Let's begin with the surface our binder covers on UPF0235 protein HRbin27_00914, a bacterial protein. Two helices offer a patch of leucines bordered by polar and charged side chains, with a strand edge and several loops alongside. The binder is a nanobody, and we number both chains sequentially.

The target: MSLQLTEHRDGSIEFWVHLQPRAARTELAGLRDGALVVRVQSPPVDGAANEALRRFLAELLHVPSRQIAITAGARCRRKRVRVAGVRASDLRQLTASDADD

The starting nanobody: QVQLVETGGGLVQAGGSLRLSCVASGGTSSIFKMGWFRQAPGKERDFVAGIYWASGLTYYQDSVKGRFTISRDNAKNTVYLQMNSLKPEDTAVYYCKATVLIRGRTIDVVDVWGRGTLVTVSS

A model of the two together, with the target as the first chain:
Amino acid sequence: MSLQLTEHRDGSIEFWVHLQPRAARTELAGLRDGALVVRVQSPPVDGAANEALRRFLAELLHVPSRQIAITAGARCRRKRVRVAGVRASDLRQLTASDADD
Amino acid sequence: QVQLVETGGGLVQAGGSLRLSCVASGGTSSIFKMGWFRQAPGKERDFVAGIYWASGLTYYQDSVKGRFTISRDNAKNTVYLQMNSLKPEDTAVYYCKATVLIRGRTIDVVDVWGRGTLVTVSS
């Protein structure tokens, strides 16, 4: 199974994120139902968790926060994220596993 | 553990060129992106240029766009910084950085730094 990506003509890419708040540290936790699993250190409050997710992705991908939008599911753990300034192959690295024998 | 070794620093006249190299070793299949940072005397370490390892997509600080070019050779686990039209304000220690994905039960995002290479641009 691979990360499900929607590539737009403007070069932006949309994908699903399963966001897990209250983590000991922010980390990538693999793939679930085509969605990237991300754990964040925020409390389980929608605004704090959304901002923690955007900050983590902005730093990881080295893009400005304005290039990362939550386009659906702002109050849900399953969130739609749109990112500009990266390629599909870069995003797919975030779910690759050495255990995929 | 990924280790980074920079080479190519030196003294150059303003308007001149230098090419920096950074060779990565140990665990290099886990590299997500690589890049260059620089630290001028009395200043904080600042981003210069980066490259995503899978796609080869590059990105630059505005002050170096058009003058500096980052590139990679994946077979040699090496990233390069071609620096043209150098100015005295480009004088700094240049550090190579790799962002590494350490895969286990989860994926840890870890930054690894080289020791740096000095670039001096004289008037």

Every structure and outcome you will hear about is computed, and none is measured.

At the start, Phe32 in the binder's CDR1 loop lies against the target's Leu60, Leu61 and Leu94. CDR2 covers the target's Arg87 and Asp90, while CDR3 reaches the strand carrying the target's Leu28. Each trial makes its replacements in the best design so far.

## Trial 1: positions 55 and 109

We change serine 55 to asparagine and valine 109 to leucine. Against the target, this form is predicted to perform far worse than the starting design. The binder's Ser55 hydrogen-bonds to the target's Asp90, and its Val109 touches the target's Leu28 and Leu60. The variant cannot be placed reliably, so we have no new contacts to inspect.

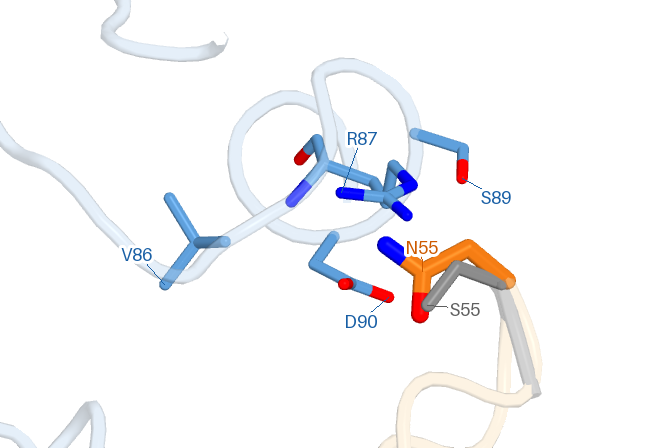
Serine 55 to asparagine, overlaid on the earlier pose near the target's Arg87 and Asp90, with the old side chain gray, the new one orange and target residues blue. Dashes in these pictures mark polar contacts in a single prediction; only those that persist from model to model count as bonds in the text.

## Trial 2: positions 32 and 33

Take phenylalanine 32 to tyrosine and lysine 33 to tyrosine. The computed verdict is inconsequential. Tyr32 gains a hydrogen bond to the target's Asp90 backbone but leaves Leu60 and Leu61. Tyr33 rests against the target's His62, giving up lysine's bonds to the Glu59 and Leu60 backbone. These exchanges may cancel, and we keep the starting design.

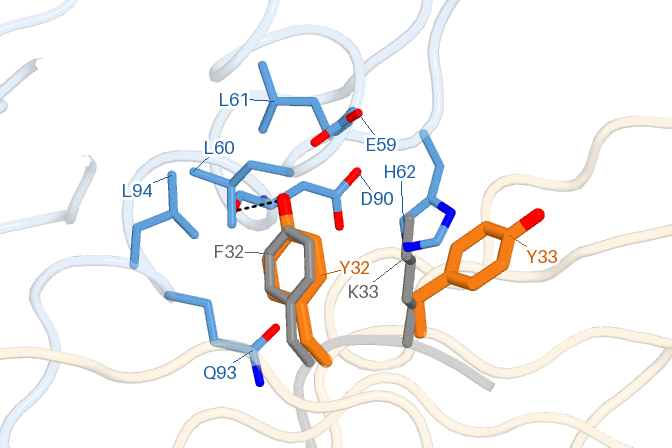
Phenylalanine 32 to tyrosine and lysine 33 to tyrosine, with the target's Leu60, His62 and Asp90.

## Trial 3: positions 32 and 108

Now we change phenylalanine 32 to asparagine and aspartate 108 to glutamine. The predicted binding outcome is a large loss. Asn32 hydrogen-bonds to the target's Gln93 but abandons the leucine patch, probably a poor exchange for a hydrophobic ring. In CDR3, Gln108 also forfeits the salt bridge to the target's Arg25.

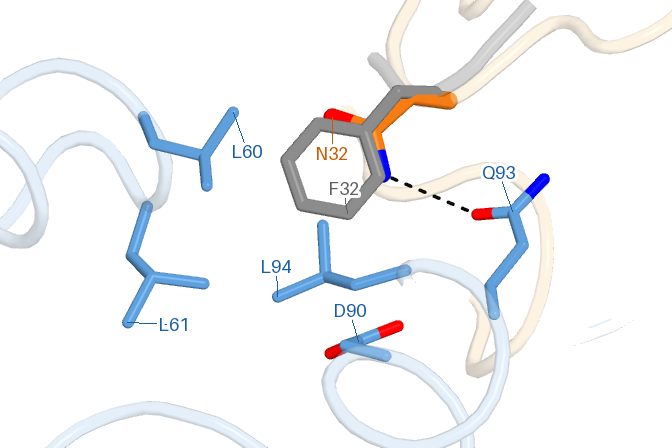
Phenylalanine 32 to asparagine, with the target's Leu60, Leu61, Gln93 and Leu94.

## Trial 4: positions 31 and 52

With isoleucine 31 to arginine and tyrosine 52 to tryptophan, the nanobody is predicted to perform far worse. Arg31 keeps the backbone hydrogen bond to the target's Gln93. In CDR2, Trp52 still touches the target's Leu61 and Asp90, but loses Val86 and the bond to the Leu61 backbone. The larger ring may fit awkwardly.

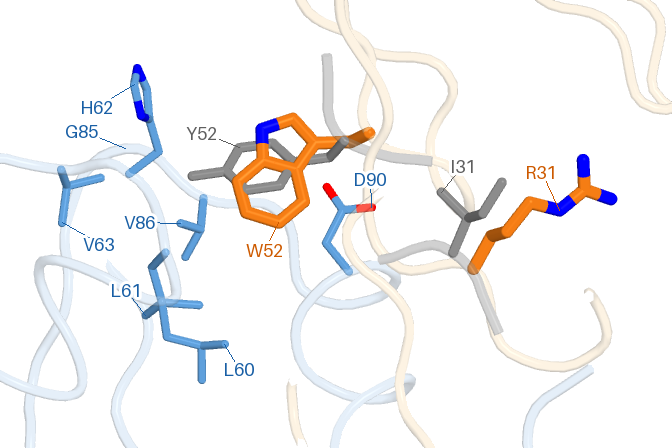
Tyrosine 52 to tryptophan and isoleucine 31 to arginine, with the target's Leu61, Val86 and Asp90.

## Trial 5: positions 52 and 57

Next come tyrosine 52 to phenylalanine and leucine 57 to glutamate. The modelled verdict is beneficial. Phe52 stays against the target's Leu61 and Asp90, without the hydroxyl's hydrogen bond or the Val86 contact. Glu57 also leaves Val86, but forms a salt bridge with the target's Arg87, a plausible source of the gain. Both replacements go forward in the new best design so far.

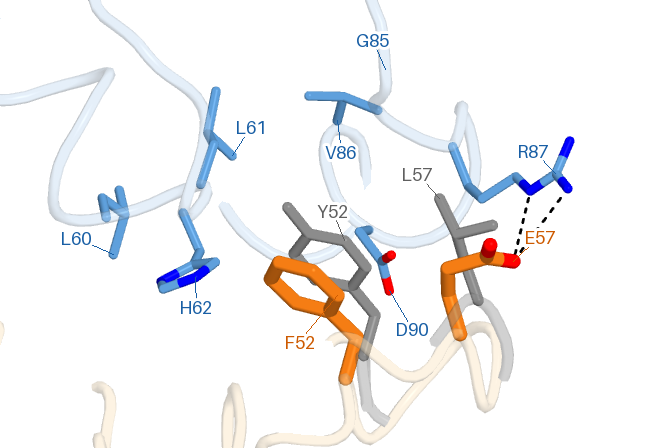
Tyrosine 52 to phenylalanine and leucine 57 to glutamate, with the target's Leu61, Val86, Arg87 and Asp90.

## Trial 6: positions 59 and 101

For tyrosine 59 to phenylalanine and leucine 101 to threonine, the predicted outcome is a loss. Phe59 preserves the contact with the target's His62. The shorter Thr101 still reaches the target's Leu94 but no longer Gln93, and the binder's Thr106 releases the target's Glu27. A loosened CDR3 may be responsible.

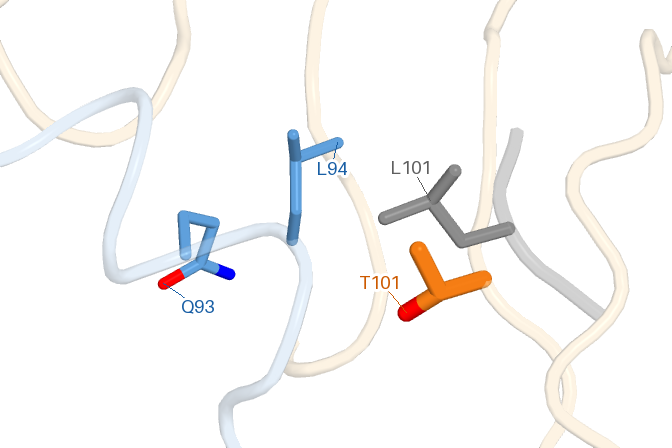
Leucine 101 to threonine, with the target's Gln93 and Leu94.

## Trial 7: positions 101 and 107

Changing leucine 101 to phenylalanine and isoleucine 107 to leucine gives a form predicted to perform far worse. Phe101 retains the target's Gln93 and Leu94. Leu107, though, loses the backbone-to-backbone hydrogen bond with the target's Leu28 and only grazes it. Isoleucine's branching favors an extended backbone, which may help it pair with that strand.

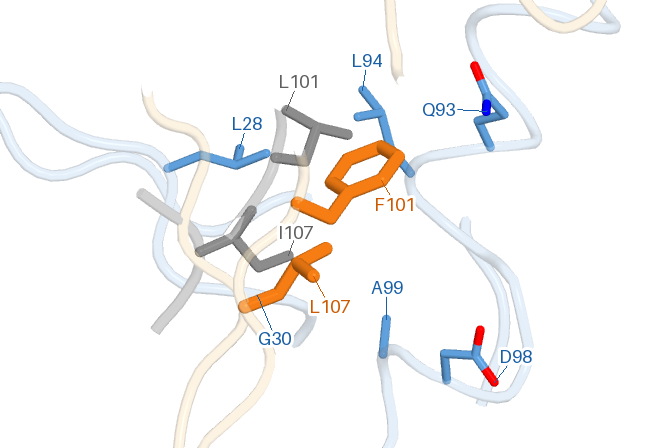
Isoleucine 107 to leucine and leucine 101 to phenylalanine, with the target's Leu28, Gln93 and Leu94.

## Trial 8: positions 106 and 108

We try threonine 106 to histidine and aspartate 108 to glutamate. The computed verdict is no real change. His106 keeps the contacts with the target's Glu27 and Ala29 and adds a hydrogen bond to Arg39. Glu108 preserves the salt bridge to the target's Arg25. Added contacts need not bring improvement, and neither replacement is kept.

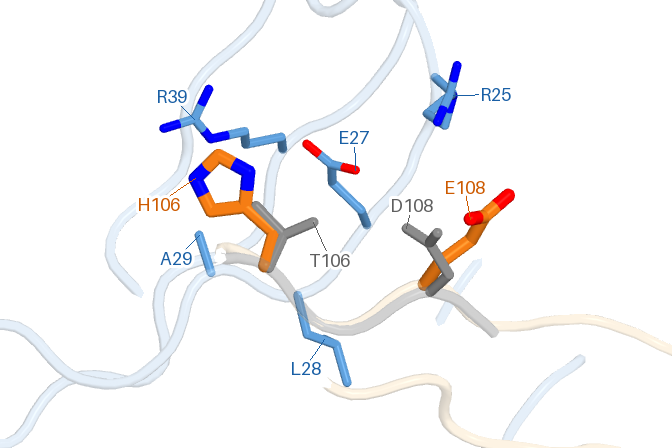
Threonine 106 to histidine and aspartate 108 to glutamate, with the target's Arg25, Glu27 and Arg39.

## Trial 9: positions 55 and 59

With serine 55 to aspartate and tyrosine 59 to valine, predicted binding suffers a large loss. No dependable complex emerges. We can infer that Asp55 would put negative charge beside the target's Asp90, and that Val59 would lack the ring that met the target's His62.

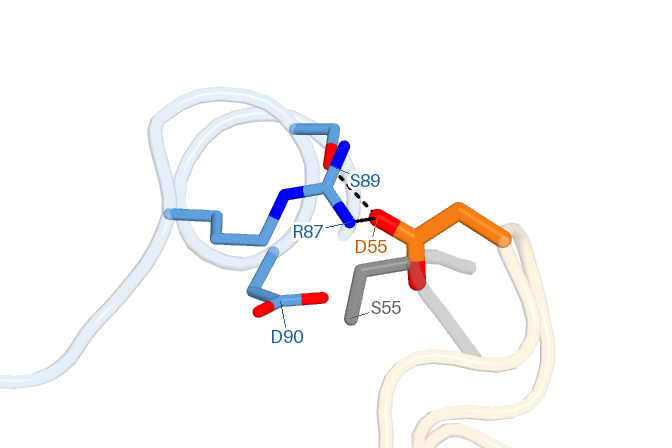
Serine 55 to aspartate, with the target's Arg87, Ser89 and Asp90.

## Trial 10: positions 32 and 55

Here we pair phenylalanine 32 to asparagine with serine 55 to threonine. This form is predicted to perform far worse, and its placement is uncertain. The binder gives up its ring on the leucine patch and adds a branch beside the target's Asp90. Either could be costly.

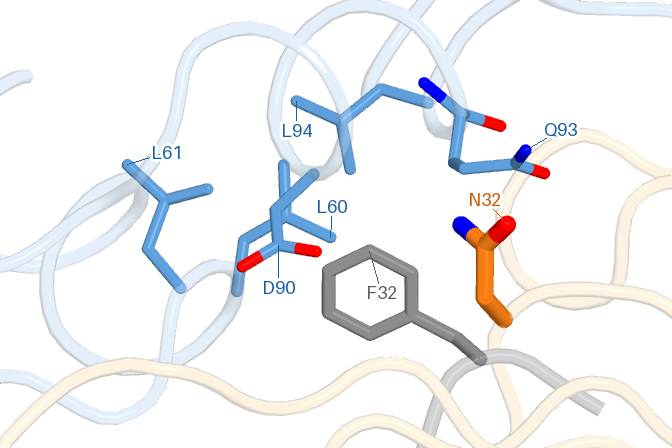
Phenylalanine 32 to asparagine, with the target's Leu60, Asp90 and Leu94.

## Trial 11: positions 52 and 101

Take phenylalanine 52 to methionine and leucine 101 to aspartate. The modelled verdict is strongly detrimental, with no trustworthy pose. Met52 substitutes a flexible chain for the ring against the target's Leu61. Asp101 brings charge where leucine met the target's Leu94, presumably an unwelcoming spot.

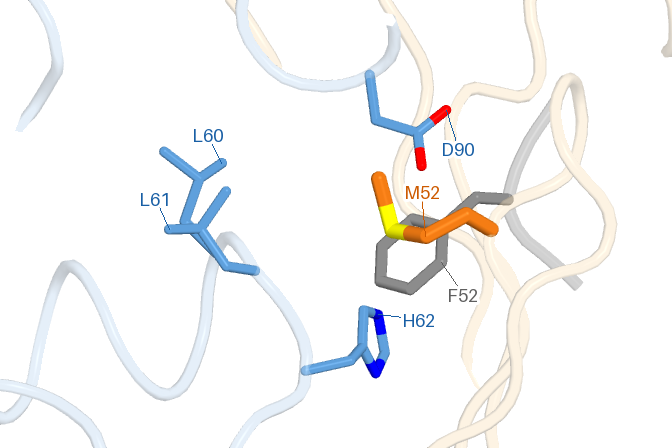
Phenylalanine 52 to methionine, with the target's Leu61 and Asp90.

## Trial 12: positions 57 and 108

For glutamate 57 to lysine and aspartate 108 to isoleucine, the predicted binding outcome is a gain. Lys57 still lies along the target's Arg87, trading the salt bridge for a hydrogen bond to the Gly85 backbone. Ile108 leans on the target's Arg25 without pairing charges, and removes an acid from beside Glu27.

So the salt bridges are dispensable. Relieved repulsion may contribute, but we cannot divide the credit. Both replacements join the best design so far.

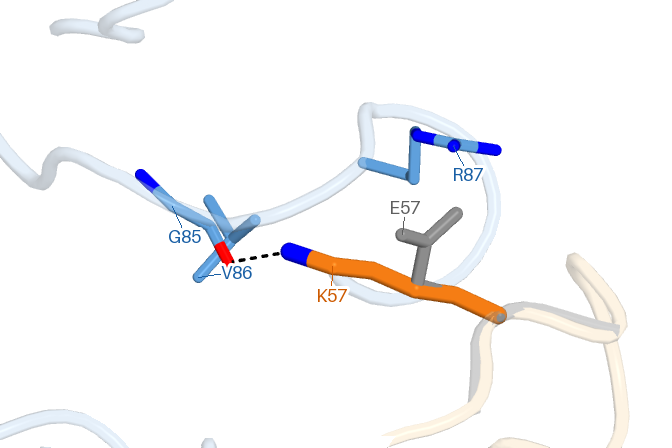
Glutamate 57 to lysine, with the target's Gly85, Val86 and Arg87.

## Trial 13: positions 52 and 55

With phenylalanine 52 to isoleucine and serine 55 to asparagine, the nanobody is predicted to perform far worse. It finds no convincing position on the target. Both original residues touch the target's Asp90, so reshaping them together may unseat CDR2.

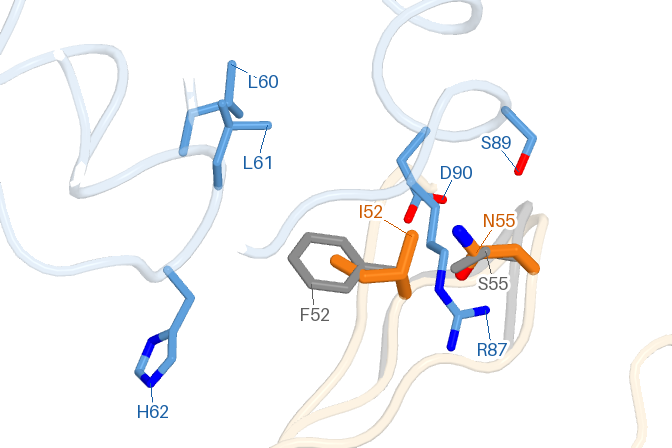
Serine 55 to asparagine and phenylalanine 52 to isoleucine, overlaid on the earlier pose near the target's Leu61, Arg87 and Asp90.

## Trial 14: positions 54 and 55

We change alanine 54 to leucine and serine 55 to histidine. The computed verdict is inconsequential. Leu54 keeps the target's Gln93 and drops Ser89. His55 still touches the target's Arg87 and hydrogen-bonds to Asp90 through its side chain, though the backbone bond goes. A larger residue can evidently fit here, perhaps because that side-chain bond survives. Neither replacement goes forward.

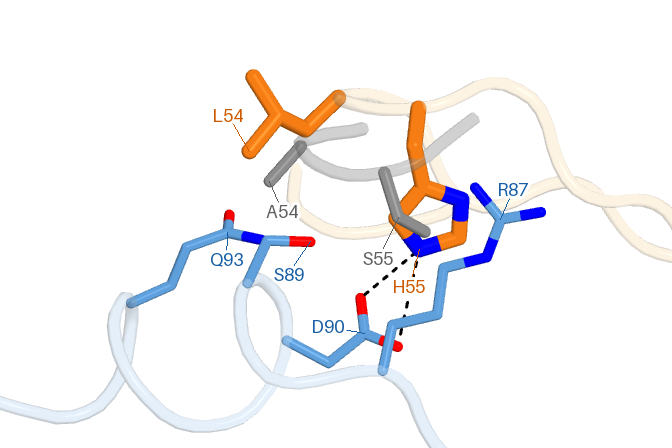
Serine 55 to histidine and alanine 54 to leucine, with the target's Arg87, Asp90 and Gln93.

## Trial 15: positions 32 and 33

Now it is phenylalanine 32 to tyrosine and lysine 33 to phenylalanine. The predicted outcome is a large loss. Tyr32 keeps its contacts and bonds to the target's Asp90 backbone. Phe33 exchanges lysine's backbone partners for the target's His62, and the binder's Lys57 loses its bond to the target's Gly85. Trial 2 tolerated similar chemistry in an earlier design, and the contacts don't fully explain the difference.

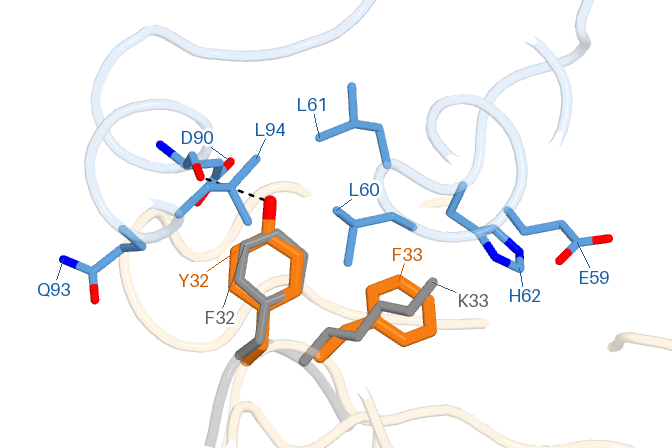
Phenylalanine 32 to tyrosine and lysine 33 to phenylalanine, with the target's Glu59, Leu60, His62 and Asp90.

## Trial 16: positions 32 and 106

With phenylalanine 32 to tryptophan and threonine 106 to asparagine, predicted performance is worse. Trp32 covers the leucine patch and bonds to the target's Asp90 backbone. But Asn106 loses the target's Glu27, and the binder's Ile107 loses its backbone bond to the target's Leu28. Again, CDR3 slipping from the strand may be the cost.

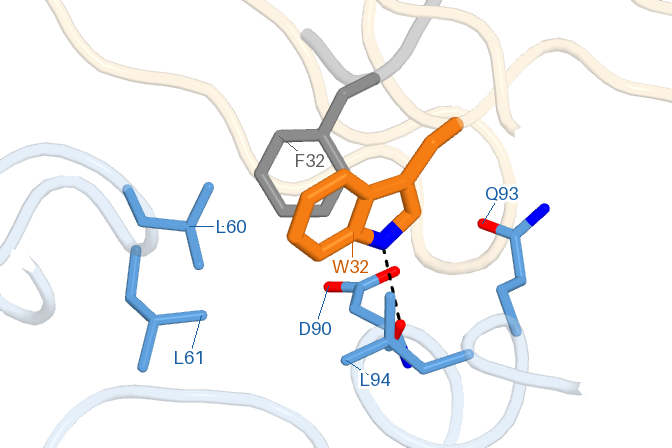
Phenylalanine 32 to tryptophan, with the target's Leu60, Leu61, Asp90 and Leu94.

## Trial 17: positions 52 and 106

We try phenylalanine 52 to tyrosine and threonine 106 to aspartate. The modelled verdict is strongly detrimental. Tyr52 recovers its hydrogen bond to the target's Leu61 backbone. Asp106 gains a salt bridge with the target's Arg39, but faces Glu27 with like charge where threonine made a hydrogen bond. Repulsion is a plausible cause, though the tyrosine may share the blame.

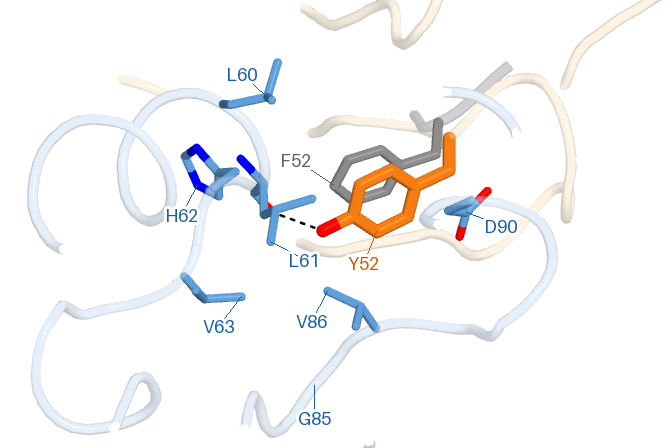
Phenylalanine 52 to tyrosine, with the target's Leu61 and Asp90.

## Trial 18: positions 59 and 108

For tyrosine 59 to histidine and isoleucine 108 to aspartate, the predicted binding outcome is a loss. His59 still meets the target's His62. Asp108 gives up the contact with the target's Arg25, without restoring the salt bridge, and sits near Glu27 again. That fits the idea of repulsion there.

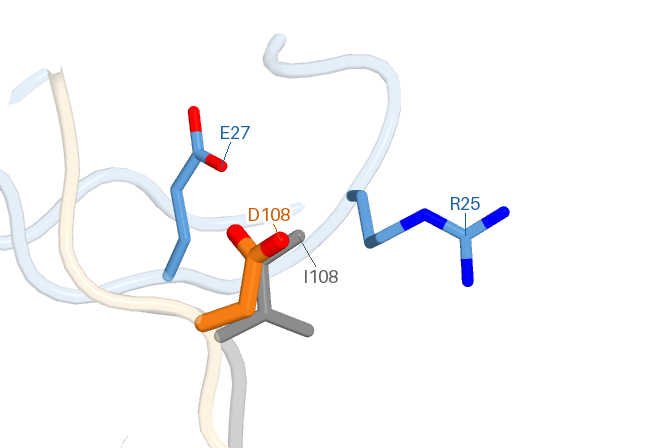
Isoleucine 108 to aspartate, with the target's Arg25 and Glu27.

## Trial 19: positions 55 and 103

With serine 55 to threonine and arginine 103 to lysine, the nanobody is predicted to perform far worse. Thr55 only brushes the target's Asp90, losing serine's hydrogen bonds. Lys103 keeps the charge but loses arginine's bonds to the target's Gln93 and Ala96 backbone. Similar chemistry apparently does not guarantee suitable geometry.

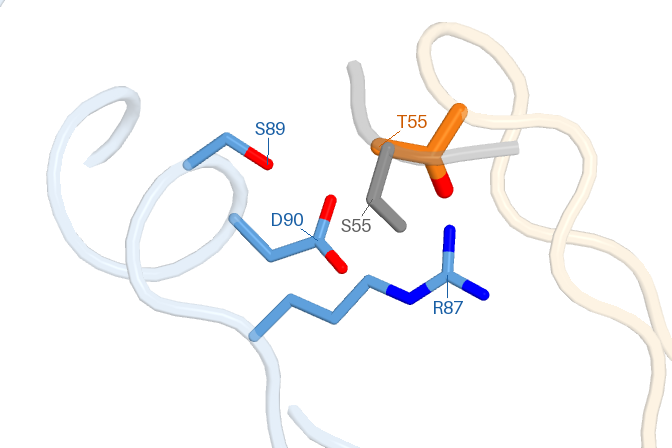
Serine 55 to threonine, with the target's Arg87, Ser89 and Asp90.

## What this target wants

The overall best comes from trial 12, carrying tyrosine 52 to phenylalanine, leucine 57 to lysine and aspartate 108 to isoleucine. It is predicted to bind far better than the start, with a confidently modelled interface.

Its sequence: QVQLVETGGGLVQAGGSLRLSCVASGGTSSIFKMGWFRQAPGKERDFVAGIFWASGKTYYQDSVKGRFTISRDNAKNTVYLQMNSLKPEDTAVYYCKATVLIRGRTIIVVDVWGRGTLVTVSS

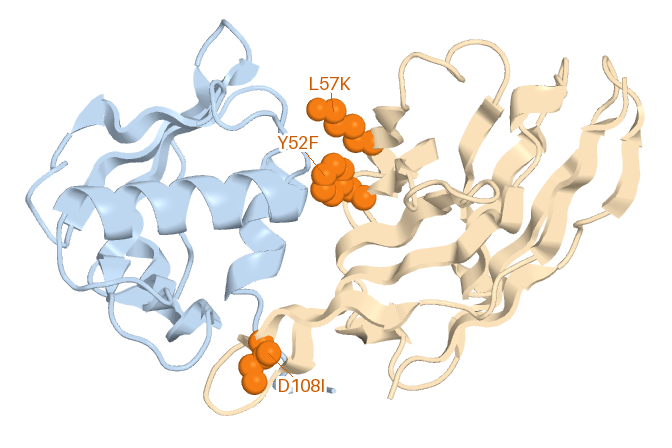
The whole final complex, with the target pale blue, the binder pale orange and side chains that differ from the start as orange spheres.

Because replacements came in pairs, lessons about single positions remain inferences. The predictions favor aromatic rings at binder positions 32 and 52, against the target's leucines, with phenylalanine at both. They favor serine at 55, or possibly histidine, to hydrogen-bond with the target's Asp90, and a long side chain such as lysine at 57, along Arg87. The binder's Lys33 and Arg103 supply hydrogen bonds to the target's backbone, and its Tyr59 covers the target's His62.

In CDR3, the predictions favor leucine at 101, threonine or histidine at 106 to bond with the target's Glu27, isoleucine at 107 to pair with Leu28, and isoleucine at 108 against Arg25. They point away from small polar residues on the leucine patch, nonaromatic residues at 52, asparagine, aspartate or threonine at 55, aspartate near the target's Glu27, and changes that pull CDR3 off the strand.